The surface this nanobody covers is built largely from β-strands, with aliphatic and aromatic side chains lying alongside several arginines and lysines. It belongs to a bacterial protein annotated as a sugar fermentation stimulation protein C-terminal domain-containing protein, and our sequence may be just one domain of it.

Here is the target: MRELLCRGKNCTLVENGIALFPDAVTARGLKHLVDFQQEIKGGHRAVMFYLIQRMDAEVFSPADMIDSAYSMELRKAVDNGLEILAYDVYLDLNKIYLNRKLPVRL

And here is the starting nanobody, our binder: QVQLAETGGGLVQPGGARTLSCAASESIFDLSGTGWYRQAPGKPRELVAEILSNDYTYYGDSLKGRFTISRDNAANTVNLQMNNLAPEDTALYYCNAISITPEGIYIYWGQGTQVTVSS

Here is the predicted structure of the unmutated complex.
């Protein structure tokens, strides 16, 4: 049975209706993408959740102008089988709720 | 932790209708989202429909108007009504669920139920 590996990223940056991650260069985020690709080579499924902490986004994209290394590695990871999901969210009673699914534009 | 079981698959003639049902081992209202995906042989898995805990629904682009997702509280199931089926709808249909907890984000999948639309 293939194991499903999930990791969530909180996303608070929105420009012109585009939710963007990261909001600063992220060596840790890059490492997670590299690690996911190794797990996928090992026969596992991997999913990256982008949790958009804003209600004014129409689409999610990697932040090319902030961290080009992350953006390139994300596209490579998707080509290698990483699944991406993006949702905007809201908080109620200390719980995170999914509001709606956002399209992903790589 | 969350077990999902799909039923309702089988052979259908073109133009026919079918309802898929997904039973959950936990209350579907305690899950962040539930939905249906499908995968035809040699093709990537694609979204069919999803319903979130706030009753927001959305559908894959190619499926608008023919498929309807709903929840049945008494049965604790997520149902997919499929109408006007065509051979291109032939696929393995998976129920899924999303749970968000302080410990992490979890996605659960059923084993899938085959829908085959004969030409």
């Amino acid at each position: 049975m293939r194991e499903l590996l999930c990791r969530g990223k909180n996303c608070t940056l929105v420009e012109n209706g585009i939710a963007l991650f990261p909001d600063a260069v992220t060596a840790r985020g890059l490492k997670h993408l590299v690690d996911f690709q190794q797990e996928i080579k090992g026969g596992h499924r991997a999913v990256m959740f982008y949790l958009i902490q804003r209600m004014d986004a129409e689409v999610f994209s990697p932040a090319d102008m902030i961290d080009s290394a992350y953006s390139m590695e994300l596209r490579k990871a998707v080509d290698n089988g990483l699944e991406i999901l993006a949702y905007d969210v809201y908080l109620d009673l200390n719980k995170i709720y999914l509001n709606r699914k956002l399209p992903v534009r790589l | 932790q969350v077990q999902l079981a799909e039923t309702g698959g089988g052979l259908v003639q073109p133009g026919g209708a079918r309802t898929l049902s997904c039973a959950a081992s936990e209350s579907i209202f305690d899950l962040s989202g539930t939905g249906w995906y499908r995968q035809a042989p040699g093709k990537p898995r694609e979204l069919v429909a999803e319903i979130l805990s706030n009753d927001y629904t959305y559908y894959g682009d190619s499926l608008k108007g023919r498929f309807t997702i709903s929840r049945d509280n008494a049965a604790n199931t997520v149902n997919l009504q499929m109408n006007n089926l065509a051979p291109e709808d032939t696929a393995l249909y998976y129920c899924n669920a999303i749970s968000i907890t302080p410990e992490g984000i979890y996605i659960y999948w059923g084993q899938g139920t085959q829908v085959t639309v004969s030409s």

Residues are numbered sequentially along each chain, without an antibody numbering scheme. Every structure and every effect on binding comes from a prediction, and nothing is measured. Each mutant is built on the running best and compared with it.

## Mutant 1: I100V

I100V, in CDR3, comes out ahead in the prediction and becomes the running best. Valine keeps isoleucine's contacts with target Ile96 and Leu98, while binder Ile105 now reaches target Cys6. The shorter side chain may let the loop settle differently.

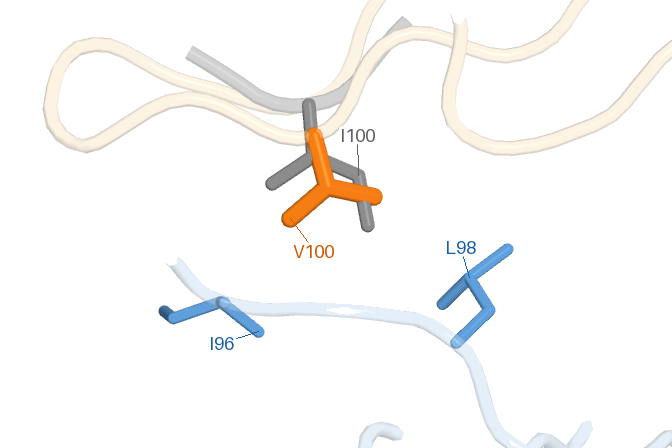
I100V beside target Ile96 and Leu98, with the old side chain gray, the new one orange and target residues blue. Dashes in these pictures mark polar contacts in a single prediction; the text follows the consensus of the predictions, so the two can differ.

## Mutant 2: Y58G

With Y58G, in CDR2, the prediction moves ahead, so we keep the edit. Tyrosine rests against target Lys101, whereas glycine has no lasting contact. That loss does not explain the gain, though removing the ring might relieve crowding.

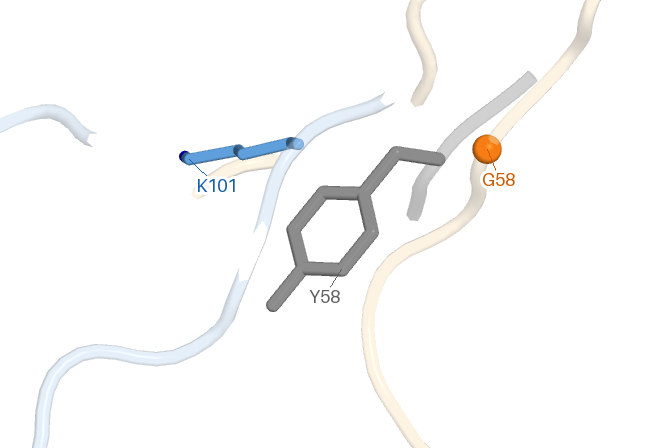
Y58G and target Lys101.

## Mutant 3: L52S

L52S falls far behind in the prediction and is dropped. This CDR2 leucine nestles against target Tyr87, Leu98 and Asn99, and with serine the binder cannot be placed reliably. A small polar side chain probably leaves that surface poorly covered.

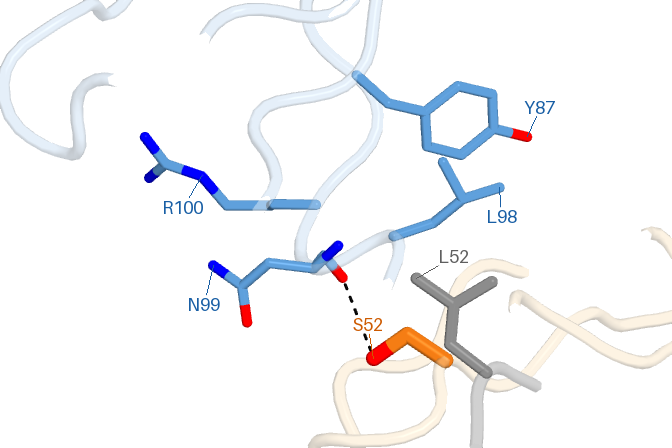
L52S with target Tyr87, Leu98, Asn99 and Arg100.

## Mutant 4: I98V

I98V, in CDR3, comes out far behind, leaving the running best unchanged. Isoleucine spans target Phe49, Tyr87 and Leu98, but valine reaches only Phe49. The missing methyl group appears necessary to bridge this hydrophobic patch.

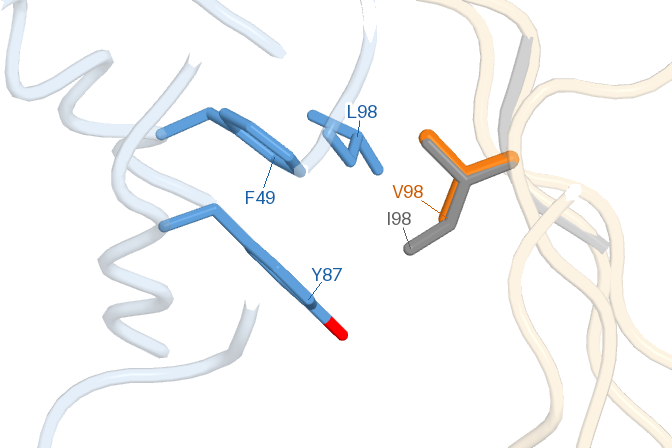
I98V among target Phe49, Tyr87 and Leu98.

## Mutant 5: D30S

The prediction is about level for D30S, and we retain aspartate. Neither residue at this CDR1 position engages the target consistently, which would explain why losing the charge matters so little.

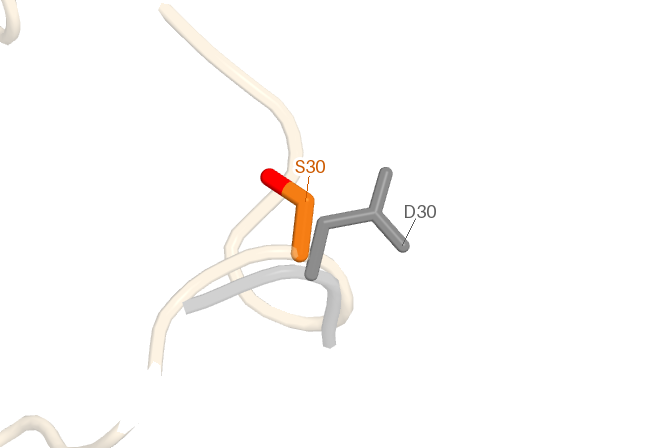
D30S, with no target residue near enough to draw.

## Mutant 6: L52F

L52F lands far behind and is set aside. Leucine's fit against target Tyr87, Leu98 and Asn99 again gives way to an uncertain binding arrangement. Since both serine and phenylalanine fare badly, the site seems to need leucine's size and shape as well as its hydrophobicity.

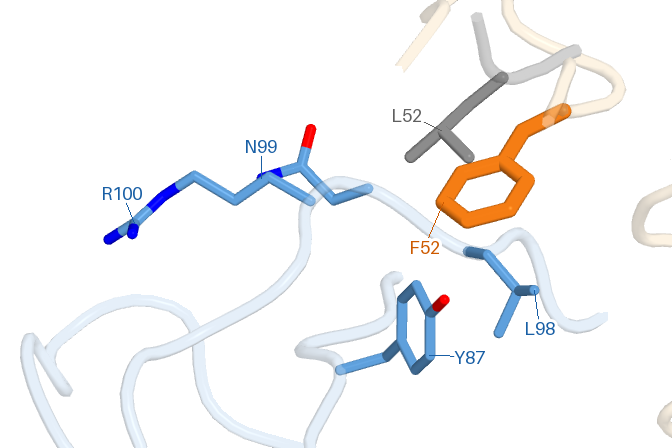
L52F with target Tyr87, Leu98, Asn99 and Arg100.

## Mutant 7: N54S

N54S, in CDR2, comes out behind and is not kept. Asparagine only grazes target Tyr90, Leu98 and Asn99. Serine meets Tyr90 and hydrogen-bonds to the backbone of Leu98 and Asn99, while binder Ser53 and Tyr56 also gain contacts. The interface looks richer, so the contacts do not explain the setback.

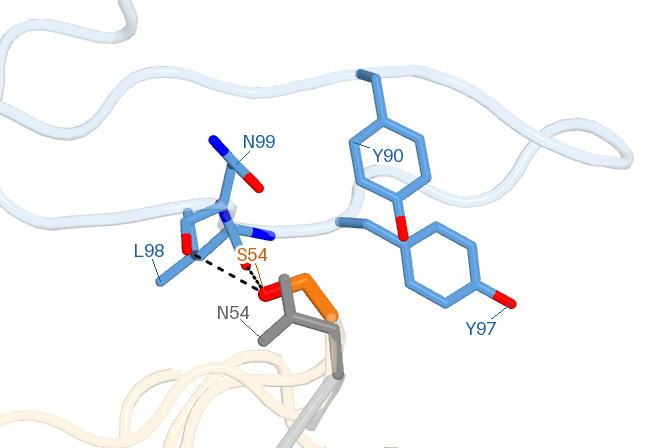
N54S near target Tyr90, Tyr97, Leu98 and Asn99.

## Mutant 8: E50N

E50N puts the design far behind in the prediction, so glutamate stays. This CDR2 residue hydrogen-bonds to target Tyr87 and lies against both Tyr87 and Lys101. Asparagine, shorter and neutral, yields no dependable model of the complex, perhaps because it cannot reach the tyrosine hydroxyl.

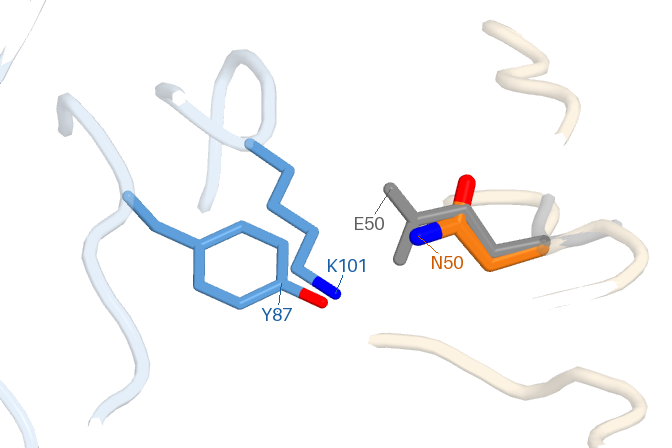
E50N, overlaid on the earlier design's pose, with target Tyr87 and Lys101.

## Mutant 9: N54G

N54G finishes far behind and is discarded. Glycine swaps asparagine's light contacts for a backbone hydrogen bond with target Leu98. Binder Ser53 gains contacts too, and binder Asp30 forms a salt bridge with target Lys95. But binder Glu50 loses target Tyr87, and binder Tyr37 loses its hydrogen bond to target Lys101. Both replacements at 54 seem to draw the loop toward Leu98, here at a cost elsewhere.

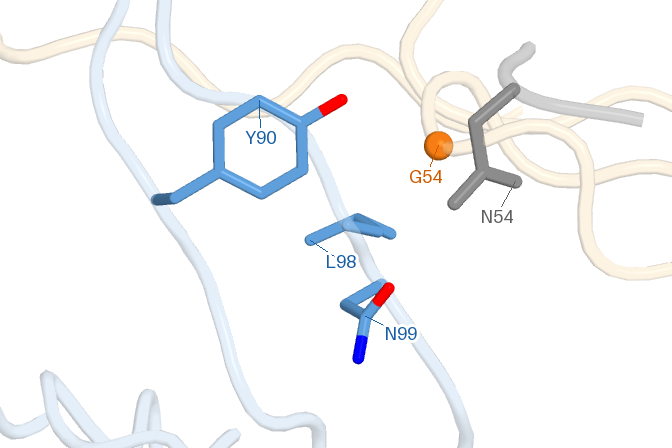
N54G near target Tyr90, Leu98 and Asn99.

## Mutant 10: E50L

E50L also ends up far behind, and the running best stands. Leucine cannot supply glutamate's hydrogen bond to target Tyr87, and the binder's placement becomes unreliable. Taken with asparagine, this suggests a need for a long, charged acceptor beside Tyr87 and the positive Lys101.

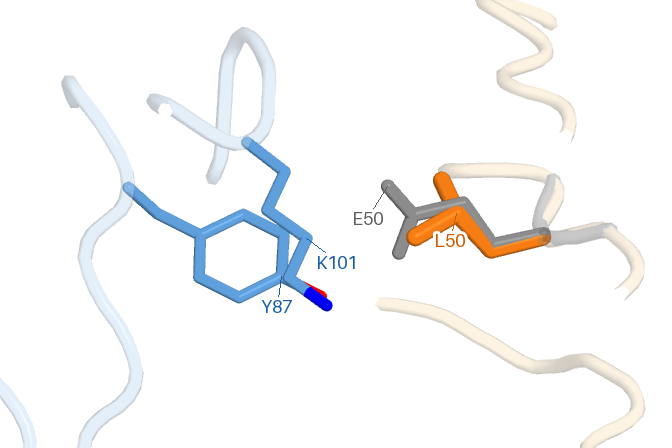
E50L, overlaid on the earlier design's pose, with target Tyr87 and Lys101.

## Mutant 11: I98P

For I98P the prediction is far behind, and we keep isoleucine. Its contacts with target Phe49, Tyr87 and Leu98 give way to a complex that cannot be modelled with confidence. Proline, like valine, lacks the reach, and it may also distort the CDR3 backbone.

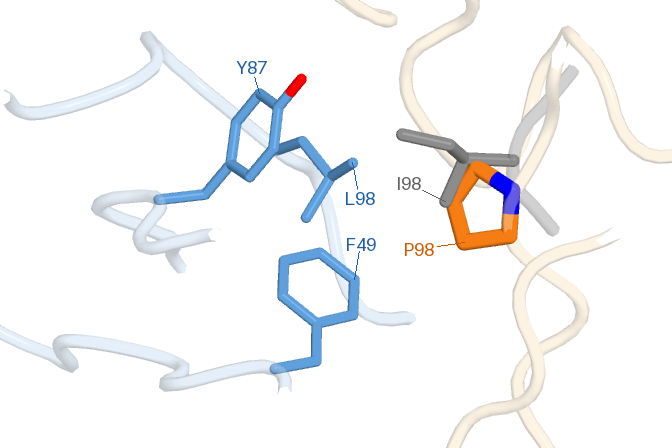
I98P among target Phe49, Tyr87 and Leu98.

## Mutant 12: Y56N

Y56N, in CDR2, comes out ahead and joins I100V and Y58G in the running best. Tyrosine leans on target Arg100, whereas asparagine hydrogen-bonds to both the backbone and side chain of target Asn99. A compact amide, able to donate and accept, seems better matched to this polar spot.

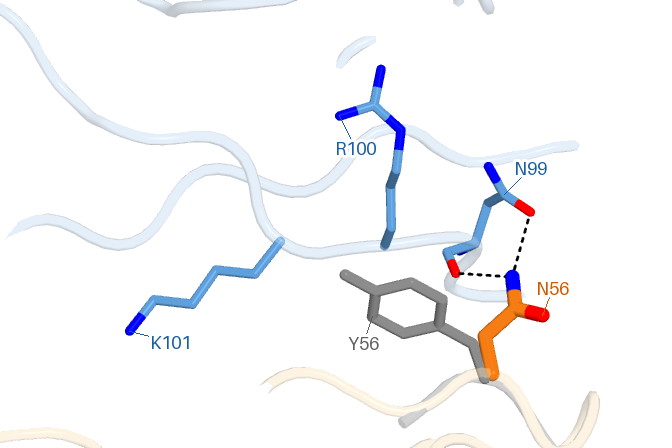
Y56N beside target Asn99, Arg100 and Lys101.

## Mutant 13: S99L

S99L drops far behind in the prediction and goes no further. Neither side chain at this CDR3 position holds a contact with the target. Binder Val100 gains target Leu51, but binder Ser32 loses target Leu98 and binder Ile107 loses target Phe49. The added bulk probably acts indirectly, by shifting the loops.

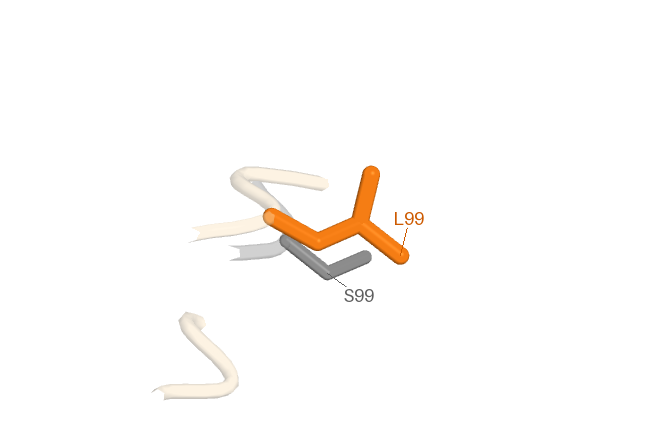
S99L, with no target residue within drawing range.

## Mutant 14: F29T

F29T, in CDR1, comes out roughly even and is not adopted. Neither the aromatic ring nor the smaller polar threonine has a persistent partner on the target, consistent with the lack of effect.

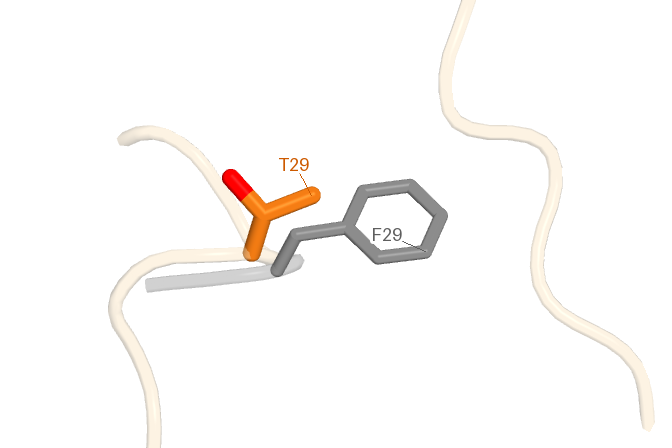
F29T, with no target residue close enough to show.

## Mutant 15: S53Y

With S53Y, in CDR2, the design falls behind, so serine remains. Serine just brushes target Tyr97, while tyrosine lies against Tyr90 and Tyr97 and makes a backbone hydrogen bond with Leu98. Meanwhile, binder Tyr37 loses target Lys101 and binder Trp109 loses target Arg45. These framework losses may outweigh the local gain.

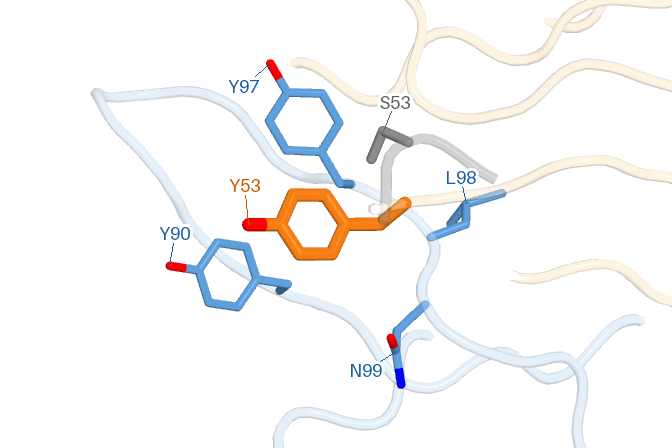
S53Y with target Tyr90, Tyr97, Leu98 and Asn99, the old binder overlaid on the new pose.

## Mutant 16: I105F

I105F, in CDR3, comes out far behind and is left out. Phenylalanine keeps isoleucine's contacts with target Phe49 and Leu51 but trades Cys6 for Gly8. Binder Asn54 gains a hydrogen bond to the backbone of target Asn99, yet binder Ile98 loses target Leu98 and binder Tyr37 loses target Lys101. The ring may be too bulky to fit without displacing its neighbours.

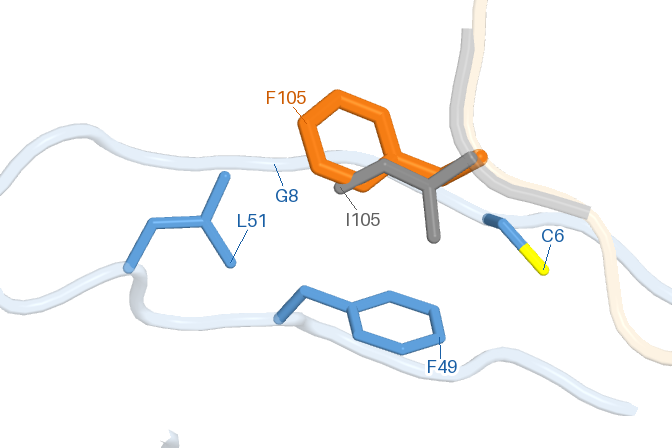
I105F against target Cys6, Gly8, Phe49 and Leu51.

## Mutant 17: V100Y

V100Y runs about level in the prediction, and valine stays. Tyrosine adds target Leu51 and Val89 to valine's partners, Ile96 and Leu98, and binder Glu50 gains contact with target Lys101. However, binder Ile105 and Ile107 lose target Cys6, and binder Tyr37 loses target Lys101. Gains and losses apparently cancel.

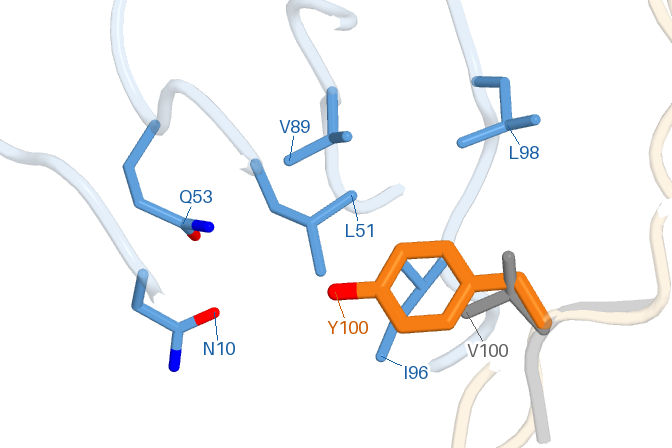
V100Y with target Asn10, Leu51, Gln53, Val89, Ile96 and Leu98.

## Mutant 18: S53G

S53G comes out behind and is not carried forward. Serine's faint contact with target Tyr97 becomes equally faint contact with Tyr90 and Leu98, and binder Asn54 settles against Tyr90. As with tyrosine here, binder Trp109 loses target Arg45, hinting that either replacement shifts how the whole nanobody sits.

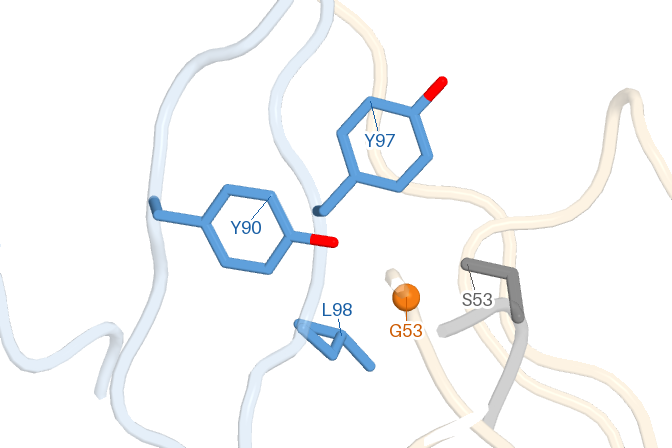
S53G near target Tyr90, Tyr97 and Leu98.

## What this target wants

The overall best is Y56N/Y58G/I100V, which comes out far ahead of the start in the prediction, with a confidently modelled interface.

Its sequence is: QVQLAETGGGLVQPGGARTLSCAASESIFDLSGTGWYRQAPGKPRELVAEILSNDNTGYGDSLKGRFTISRDNAANTVNLQMNNLAPEDTALYYCNAISVTPEGIYIYWGQGTQVTVSS

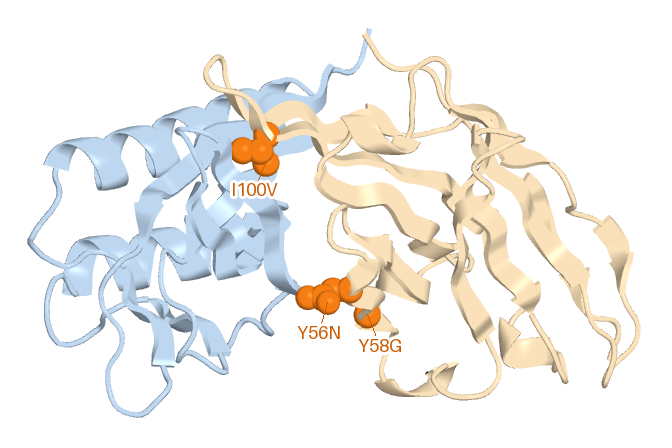
The whole final complex, with the target pale blue, the binder pale orange and the side chains that differ from the start as orange spheres.

The predictions favor closely fitted aliphatic side chains over the target's hydrophobic strands. Binder Leu52 covers target Tyr87 and Leu98, and binder Ile98 bridges those residues to Phe49. Binder Ile105 meets target Cys6, Phe49 and Leu51, while binder Ile107, never edited, covers target Leu4, Cys6, Val47 and Phe49. Binder position 100 is more forgiving, with valine ahead of isoleucine and tyrosine about level with valine.

Around this core, the predictions favor well-placed polar groups: binder Glu50 for target Tyr87, binder Asn56 for target Asn99, and the unedited framework Tyr37 for target Lys101. They also prefer glycine to tyrosine at binder position 58, and retaining binder Ser53, Asn54 and Ser99 despite their scant contacts. The edits at binder positions 29 and 30 make little difference.

For predicted binding, avoid shrinking the binder's side chains at 52 or 98, putting phenylalanine at 52 or 105, adding bulk at 99, or giving up Glu50. And judge each new contact by what happens to the rest of the interface, because several mutants gain contacts locally and still come out behind.